Designing a nanobody against an Asp23/Gls24 family protein

How does a binder hold a surface where charged side chains, small hydrophobic patches and exposed backbone lie side by side? Covering the hydrophobic parts is favorable, but each polar group that loses its water needs a new partner. This is the problem posed by our target, an Asp23/Gls24 family envelope stress response protein from a Thermoleophilaceae bacterium.

Target sequence: MPPVGLRPGAVSPRAELGRVALEAAVGAEGVAAGNAGPAGQYVTDYGGVRLAGVVVAAQGVGRFSVDLFLTAELVPLGELGERLPAVVGDAVATAGLGDRLGSVSVSFLDVEHPLGWPS

Starting nanobody (VHH, 120 residues): QVQLQESGGGLVQPGGSLRLSCTASESLFGIFIVGWYRQISGKERELVARIGIASGRIDYSDSVKGRFTITRDNTKNTVYLQMNSLKRGDTAVYYCNAVRPEDGGTKNIWGQGTQVTVSS

A model of the two together, with the target as the first chain:
């Protein structure tokens, strides 16, 4: 099994995948934040830190599904949702975890109003 | 909480070089993304370069590609911006930004800014 990421520490490939995926998603234009859901249920544990907005589950043959739960900015959500799996896939491949990635899903739980209007 | 300390700004001639540093008060491994933004006088703050800490993915704005290089030193919790072939149009206040996980989402953290002036 290849090493998990390029840093010291004992985190599972599942946790590392969740971190990379969430990092990529929150870095994408049009995404405001990860969203843990109303009960805080959409989380992945990463070495004692709860990563809000990503759930990673075994999908068989050493691969994991990644489900993203996000707050979007006020943008066309259809286009954003179509773009994000590729953005995540590129980041996962750059991290050396491409062989671990199965399906990627995106759910938008909330939309943040832009602050472009005077208050 | 995480604090960012910038350094390395100054006055330089066109064609010159500067290296900016951004040191986090905590380990970079607790941070998603570190980026450099700049504010040219009279304009909105704009992305210059950023790096995903877990992935290693780097993005540059078109205006700096080939001239600026972002790097990091995890042992010093520091991200660097090497700025080569500086032009008068690069004159700006440069800010370090970190995007980190928080309970219920993410948080953006900003440094104080460091002035870069390109002038003959």
């Amino acid at each position: 099994m290849p090493p998990v990421g390029l840093r010291p520490g004992a985190v599972s490939p599942r946790a590392e995948l969740g971190r990379v995926a969430l990092e990529a998603a929150v870095g994408a234009e049009g995404v405001a934040a990860g969203n843990a859901g109303p009960a805080g249920q959409y989380v992945t544990d990463y070495g004692g830190v709860r990563l809000a907005g990503v759930v990673v589950a075994a999908q068989g043959v050493g691969r994991f599904s990644v489900d993203l739960f996000l707050t979007a900015e006020l943008v066309p959500l259809g286009e954003l949702g179509e773009r994000l799996p590729a953005v995540v896939g590129d980041a996962v491949a750059t991290a050396g975890l491409g062989d671990r990635l199965g399906s990627v899903s995106v759910s938008f739980l909330d939309v943040e109003h832009p602050l472009g209007w005077p208050s | 909480q995480v604090q960012l300390q910038e350094s390395g700004g100054g006055l330089v001639q066109p064609g010159g070089s500067l290296r900016l540093s951004c040191t986090a008060s905590e380990s970079l491994f607790g941070i998603f993304i570190v980026g450099w933004y700049r504010q040219i006088s009279g304009k909105e703050r704009e992305l210059v370069a950023r790096i995903g800490i877990a992935s290693g993915r780097i993005d540059y704005s078109d205006s700096v590609k080939g001239r600026f290089t972002i790097t990091r030193d995890n042992t010093k919790n520091t991200v660097y911006l090497q700025m080569n072939s500086l032009k008068r149009g690069d004159t700006a206040v440069y800010y370090c930004n970190a995007v980190r996980p928080e309970d219920g989402g993410t948080k953006n953290i900003w440094g104080q800014g460091t002035q870069v002036t390109v002038s003959s």

All structures and binding outcomes here are computational predictions, and none comes from an assay. Residues are numbered sequentially along each chain, without an antibody numbering scheme. Every mutation is made in the binder and judged against the reference, meaning the best design so far.

Trial 1. Problem: Does G52N, in CDR2, leave the target bound more firmly than the starting design does? Solution: No, far less firmly in the prediction, so the start remains the reference. G52 only grazes target helix residue E23, and with asparagine no reliable bound arrangement emerges. There are no new contacts to inspect, but the loop may lack room for a side chain here, or need a backbone shape that glycine adopts easily.

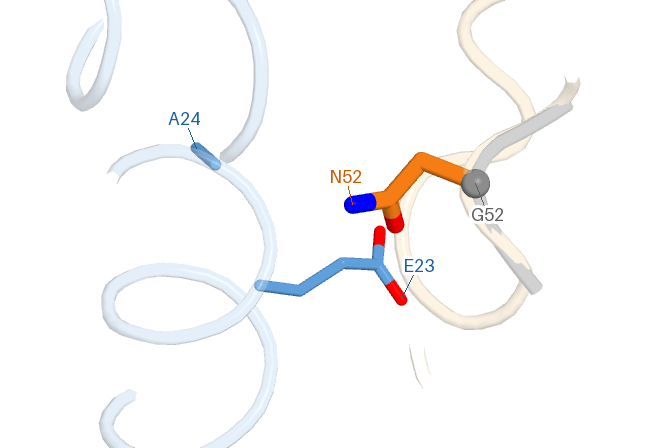
G52N laid onto the earlier design's pose near target E23 and A24, with the old side chain gray, the new one orange and target residues blue. Each close-up shows one of several predicted models, with close polar atoms joined by dashes; a bond that most other predictions lack is treated as absent in the text.

Trial 2. Problem: Is predicted binding lower or higher after F29L, in CDR1? Solution: Neither; it is essentially the same, and F29 stays. Leucine gives up the ring's contact with target loop residue P8 but preserves the backbone hydrogen bond to target R19. This suggests that the ring's packing is not essential.

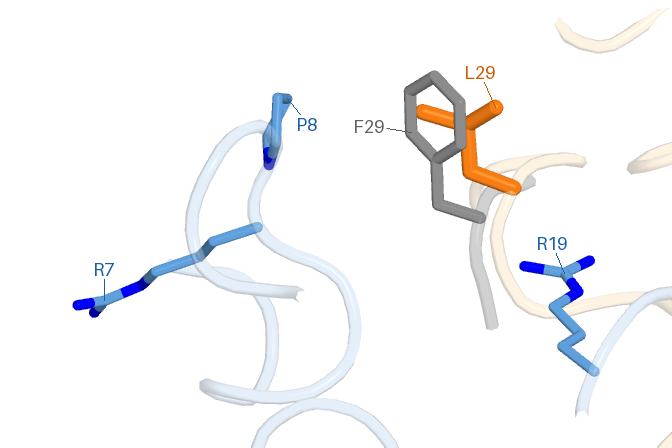
F29L with target R7, P8 and R19.

Trial 3. Problem: Would L28Y, in CDR1, tighten or loosen the grip on the target? Solution: Loosen it, the model predicts, so L28 is kept. Both side chains only brush target R19, while the neighboring binder residue F29 gains contact with target Y46. These contacts do not explain the loss.

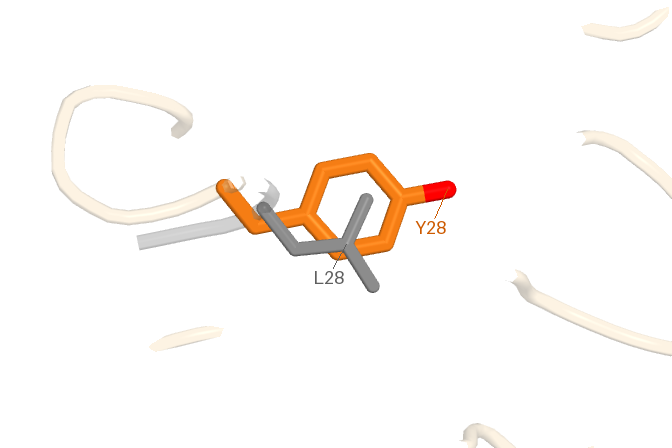
L28Y, with no target residue close enough to be drawn.

Trial 4. Problem: How would V99L and T106Q, both in CDR3, change the interaction with the target? Solution: They are predicted to strengthen it, and both enter the reference. V99 scarcely reaches target V26, whereas the longer leucine rests against it. Position 106 leaves V26, and its new glutamine hydrogen-bonds to the backbone of target A32 and lies against A33. The pair plausibly divides the work, with a hydrocarbon covering the helix's valine and an amide satisfying the strand's backbone, but neither mutation can be credited alone.

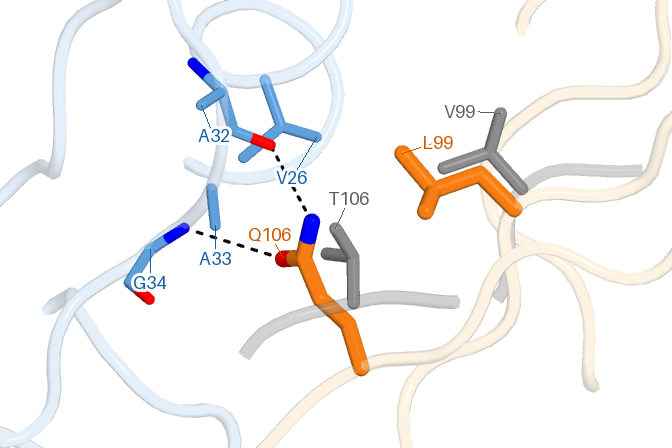
V99L and T106Q with target V26, A32, A33 and G34.

Trial 5. Problem: Would K107R, in CDR3, strengthen how the binder grips the target? Solution: No, computed binding stays roughly where it was, and K107 remains. Neither residue makes a lasting contact with the target, so exchanging one positive side chain for another probably alters little that the target encounters.

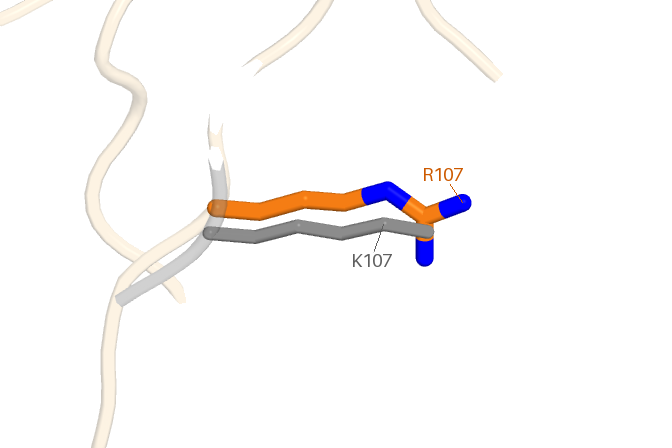
K107R, with no target residue near enough to be shown.

Trial 6. Problem: What is your view of R50K, in CDR2: does it hold the target more firmly than the reference does? Solution: Yes, more firmly by prediction, and K50 is carried forward. The binder's arginine hydrogen-bonds to the backbone of target G27 and also presses against that residue. Lysine keeps the bond without the packing. Its compact charged tip may fit this part of the helix more easily, although the contacts alone do not account for the gain.

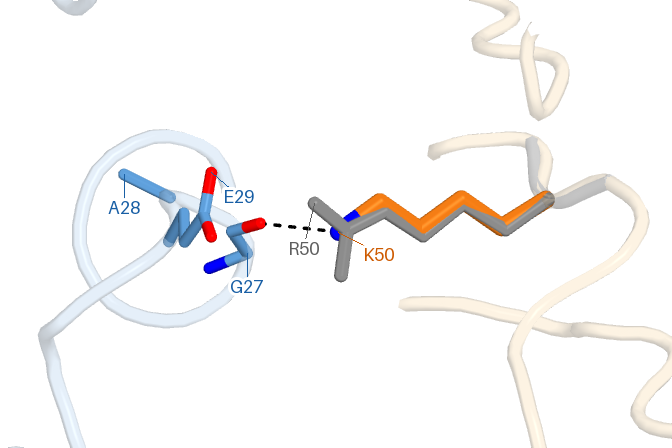
Binder mutation R50K with target G27, A28 and E29.

Trial 7. Problem: Is binding lower or higher after S55L, in CDR2? Solution: Much lower, as modelled, so S55 stays. Serine hydrogen-bonds to target E23 through both its backbone and its hydroxyl, and touches target A91. Leucine lies against target V20, A91 and A95 but forfeits those bonds. Elsewhere, binder F32 loses contact with target V26, and Q106 loses its bond to target A32. Added hydrophobic contact appears to be poor compensation for depriving a glutamate of polar partners.

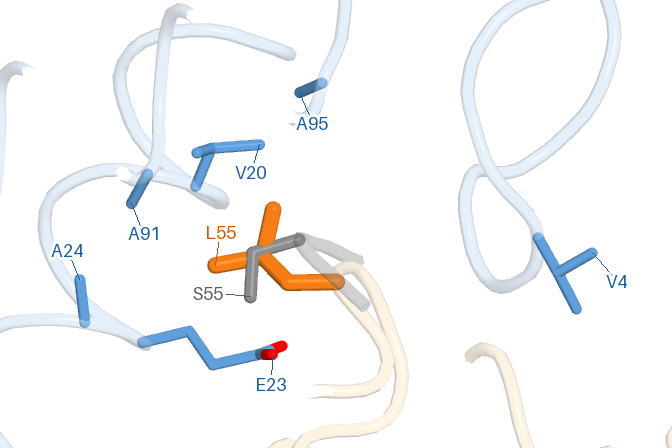
S55L with target V20, E23, A91 and A95 among the residues shown.

Trial 8. Problem: Would E26V in CDR1, together with L99E in CDR3, tighten or loosen the grip? Solution: Loosen it greatly, by prediction, and neither is kept. Binder position 26 has no stable target contact before or after, while E99 barely reaches the target V26 that leucine covered. Binder D103 and G104 lose their hydrogen bonds to the backbone of target R50, and Q106 comes away from target A33. New contacts from F29 to target L6 and from R57 to the backbone of target V87 do not compensate. A charge beside a hydrophobic patch is the likelier cause, though the mutations are not tested separately.

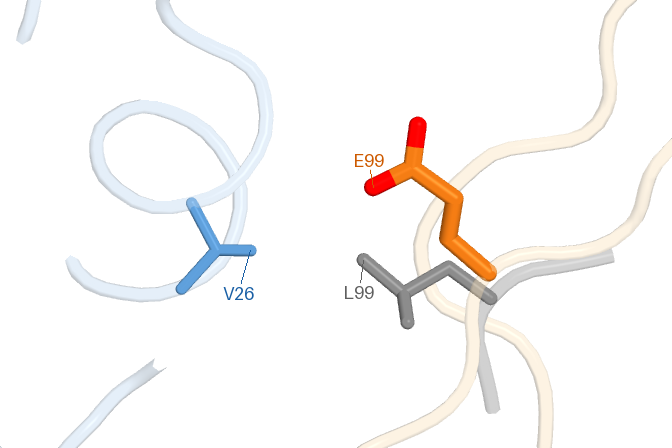
L99E with target V26.

Trial 9. Problem: How would K50G, in CDR2, change the interaction? Solution: It is expected to weaken it severely, so K50 stays. Glycine has no side chain to reach the backbone of target G27, and the variant cannot be placed on the target with confidence. Since arginine and lysine both supply that hydrogen bond, a long donor here may help anchor the binder.

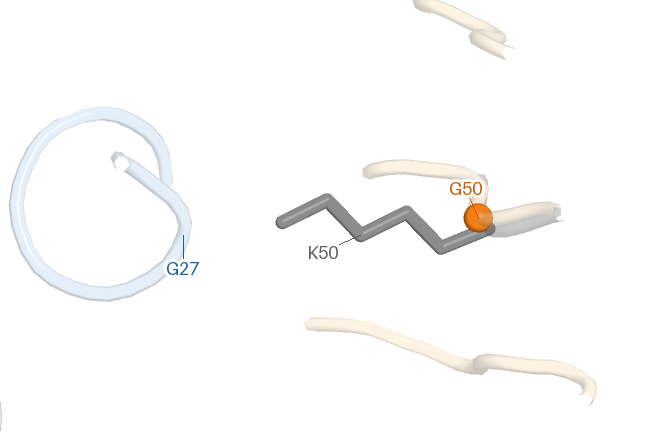
K50G laid onto the earlier design's pose, with target G27.

Trial 10. Problem: Would P101L, in CDR3, strengthen the binder's grip? Solution: Yes, it strengthens predicted binding, and L101 joins the reference. Proline touches target L51, while leucine spans both V49 and L51 on the target strand. Binder F32 loses its packing against target R19, as does D103 against target R50. Fuller coverage of the hydrophobic strand surface seems to outweigh these losses, and freeing the backbone from proline's ring may also contribute.

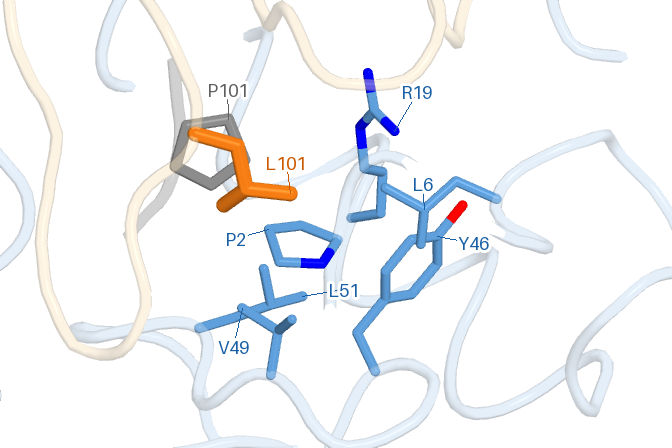
P101L with target Y46, V49 and L51 among the residues shown.

Trial 11. Problem: Would you expect D103Q, in CDR3, to leave the target more firmly bound than the reference does? Solution: No, the model has it less firmly bound, and D103 is retained. Aspartate forms a salt bridge with target R50, bonds to its backbone and touches V49. Glutamine keeps the latter contacts and adds a bond to the backbone of target G48, but being neutral it cannot form the salt bridge. Binder L101 also loses target V49, and Q106 its bond to target A32. The charge pairing is probably worth more than the extra hydrogen bond.

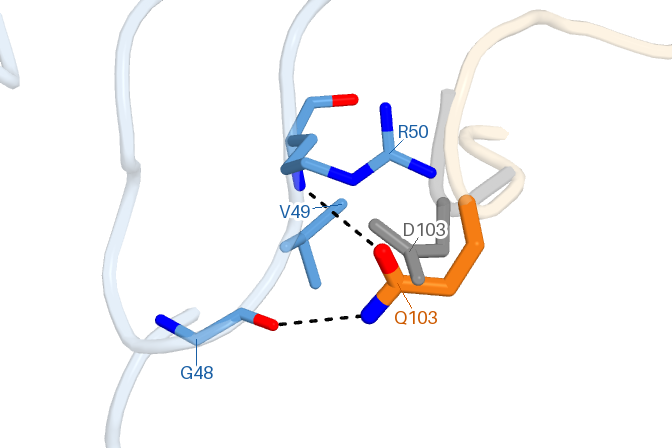
D103Q with target G48, V49 and R50.

Trial 12. Problem: Does binding end up lower or higher after A54R, in CDR2? Solution: Lower, in the prediction, so A54 stays. Arginine preserves alanine's contact with target R19 and its backbone bond to target E23, adding a salt bridge to E16 and packing against V20. Binder F32 and I33 also gain contact with target R19 and V26, respectively. However, the neighboring I53 loses its backbone bond to E23. The larger side chain may disturb the loop's fit around that glutamate at a cost greater than these gains.

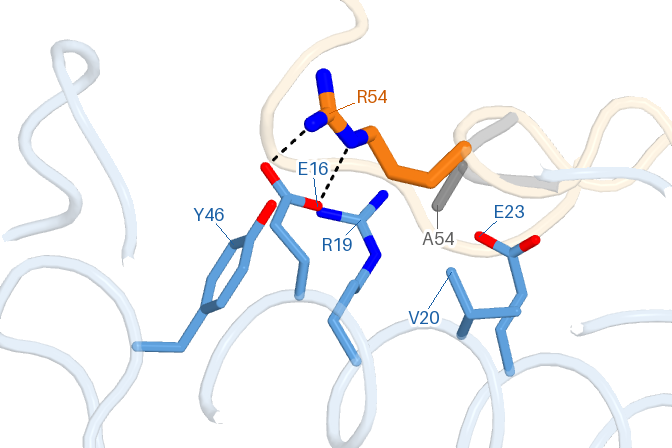
A54R with target E16, R19, V20, E23 and Y46.

Trial 13. Problem: Would G30N in CDR1, with S55A in CDR2, tighten or loosen the hold? Solution: Loosen it sharply, as computed, and both are dropped. G30 skims target P2, whereas asparagine finds no steady partner. Alanine retains serine's backbone bond to target E23 and its contact with A91, but lacks the hydroxyl bond. The binder shifts, bringing its F32, I33 and Q39 against target R19, V26 and W117, respectively, and Q106 loses its bond to target A32. The missing hydroxyl would fit the S55L result, but G30N may share the blame.

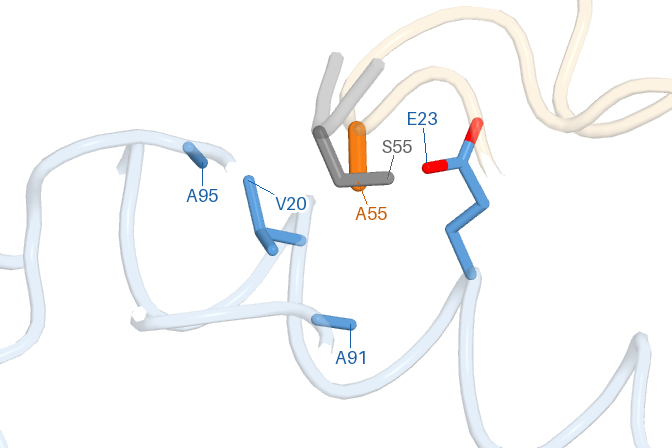
S55A with target V20, E23, A91 and A95.

Trial 14. Problem: How would F29W and G30F, both in CDR1, alter the interaction? Solution: They are predicted to weaken it, and the reference stands. Tryptophan keeps the contact with target P8 and the backbone bond to R19, while exchanging target R7 for Y46 and V49. F30 loses glycine's light touch on target P2 and makes no persistent contact. The loop may tolerate the bulk or the loss of glycine poorly, but this trial cannot separate the two mutations.

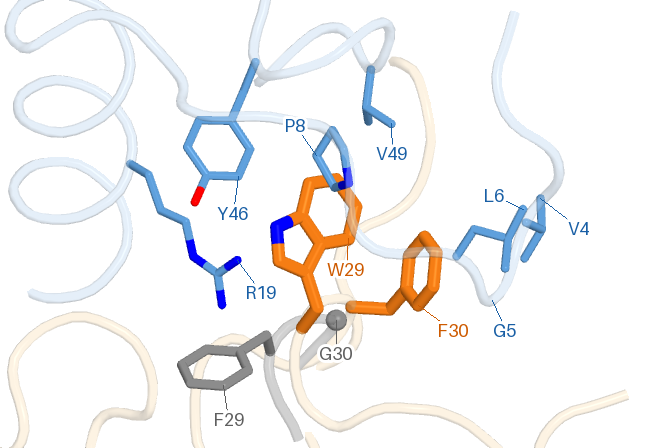
F29W and G30F with target P8, R19, Y46 and V49 among the residues shown.

Trial 15. Problem: Would S55F, in CDR2, strengthen the grip? Solution: No, it greatly weakens the modelled grip, and S55 remains. Phenylalanine lies against target R19, V20 and E23 and keeps the backbone bond to E23, but offers no side-chain hydrogen bond. The binder moves, and although its F32, I33 and K50 gain packing, F29 loses its bond to target R19, L99 leaves target V26, and L101 leaves target V49. Leucine, alanine and phenylalanine differ widely in size, so their shared lack of a hydroxyl is the simplest explanation for these variants' losses.

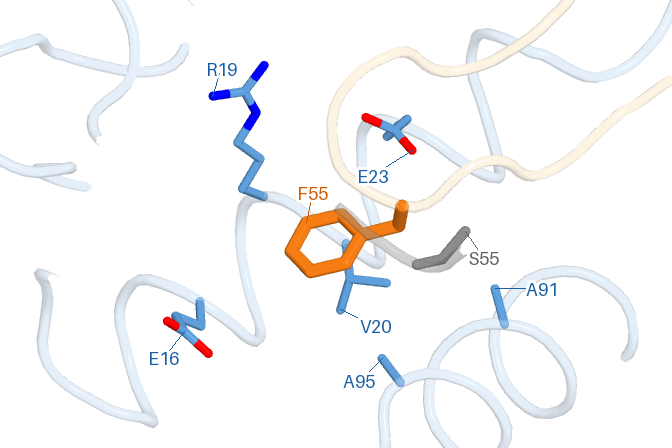
S55F with target E16, R19, V20, E23, A91 and A95.

Trial 16. Problem: I am curious whether I33Y, in CDR1, holds the target more firmly than the reference does; what do you think? Solution: No, less firmly by prediction, and I33 is kept. Isoleucine rests against target E23. Tyrosine does too, while also bonding to that residue's backbone and touching target G27. The contacts do not explain the decline, though the larger ring might crowd its neighbors.

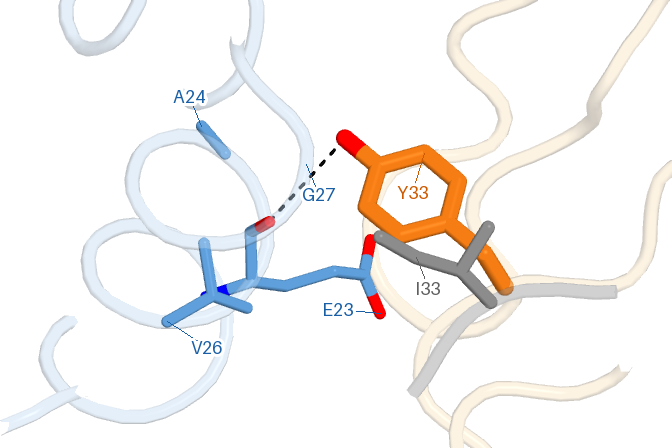
I33Y with target E23, A24, V26 and G27.

The best design is the reference established in trial 10. It carries R50K, V99L, P101L and T106Q, has a confidently modelled interface, and is predicted to bind far better than the start.

Final sequence: QVQLQESGGGLVQPGGSLRLSCTASESLFGIFIVGWYRQISGKERELVAKIGIASGRIDYSDSVKGRFTITRDNTKNTVYLQMNSLKRGDTAVYYCNALRLEDGGQKNIWGQGTQVTVSS

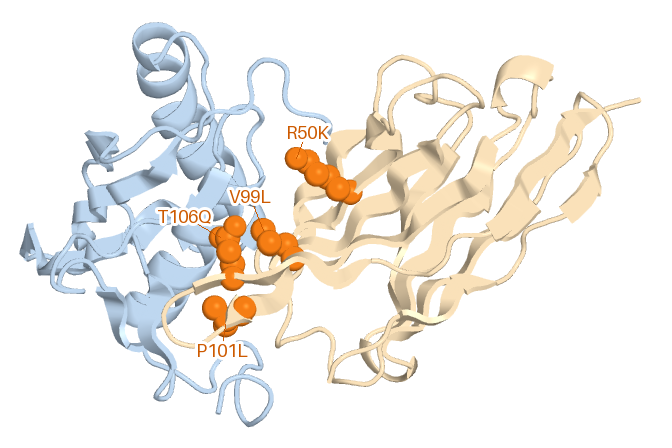
The whole final complex, with the target pale blue, the binder pale orange and the side chains that differ from the start as orange spheres.

What, then, does this target want from a binder? Along the helix bearing target E23, the predictions favor a compact CDR2 that surrounds the glutamate with hydrogen bonds from the backbones of I53, A54 and S55 and from the serine hydroxyl. They favor glycine at binder position 52, a small residue at 54, and lysine at 50 to reach the backbone of target G27. In CDR1, the backbones of F29 and I31 bond to target R19, while F32 and I33 cover the helix around L22 and E23. Binder R57 reaches the backbone of target V87.

In CDR3, the predictions favor leucine at 101 over target V49 and L51, and a negative charge at 103 for target R50, whose backbone also pairs with binder G104. They also favor the combination of leucine at 99 against target V26 and glutamine at 106 at the backbone of target A32. They argue against nonpolar replacements for S55, larger side chains at binder positions 28, 33, 52 and 54, removal of the side chain at 50, and probably a negative charge at 99. Throughout, extra contacts fail to improve predicted binding when they come at the expense of the hydrogen bonds around target E23.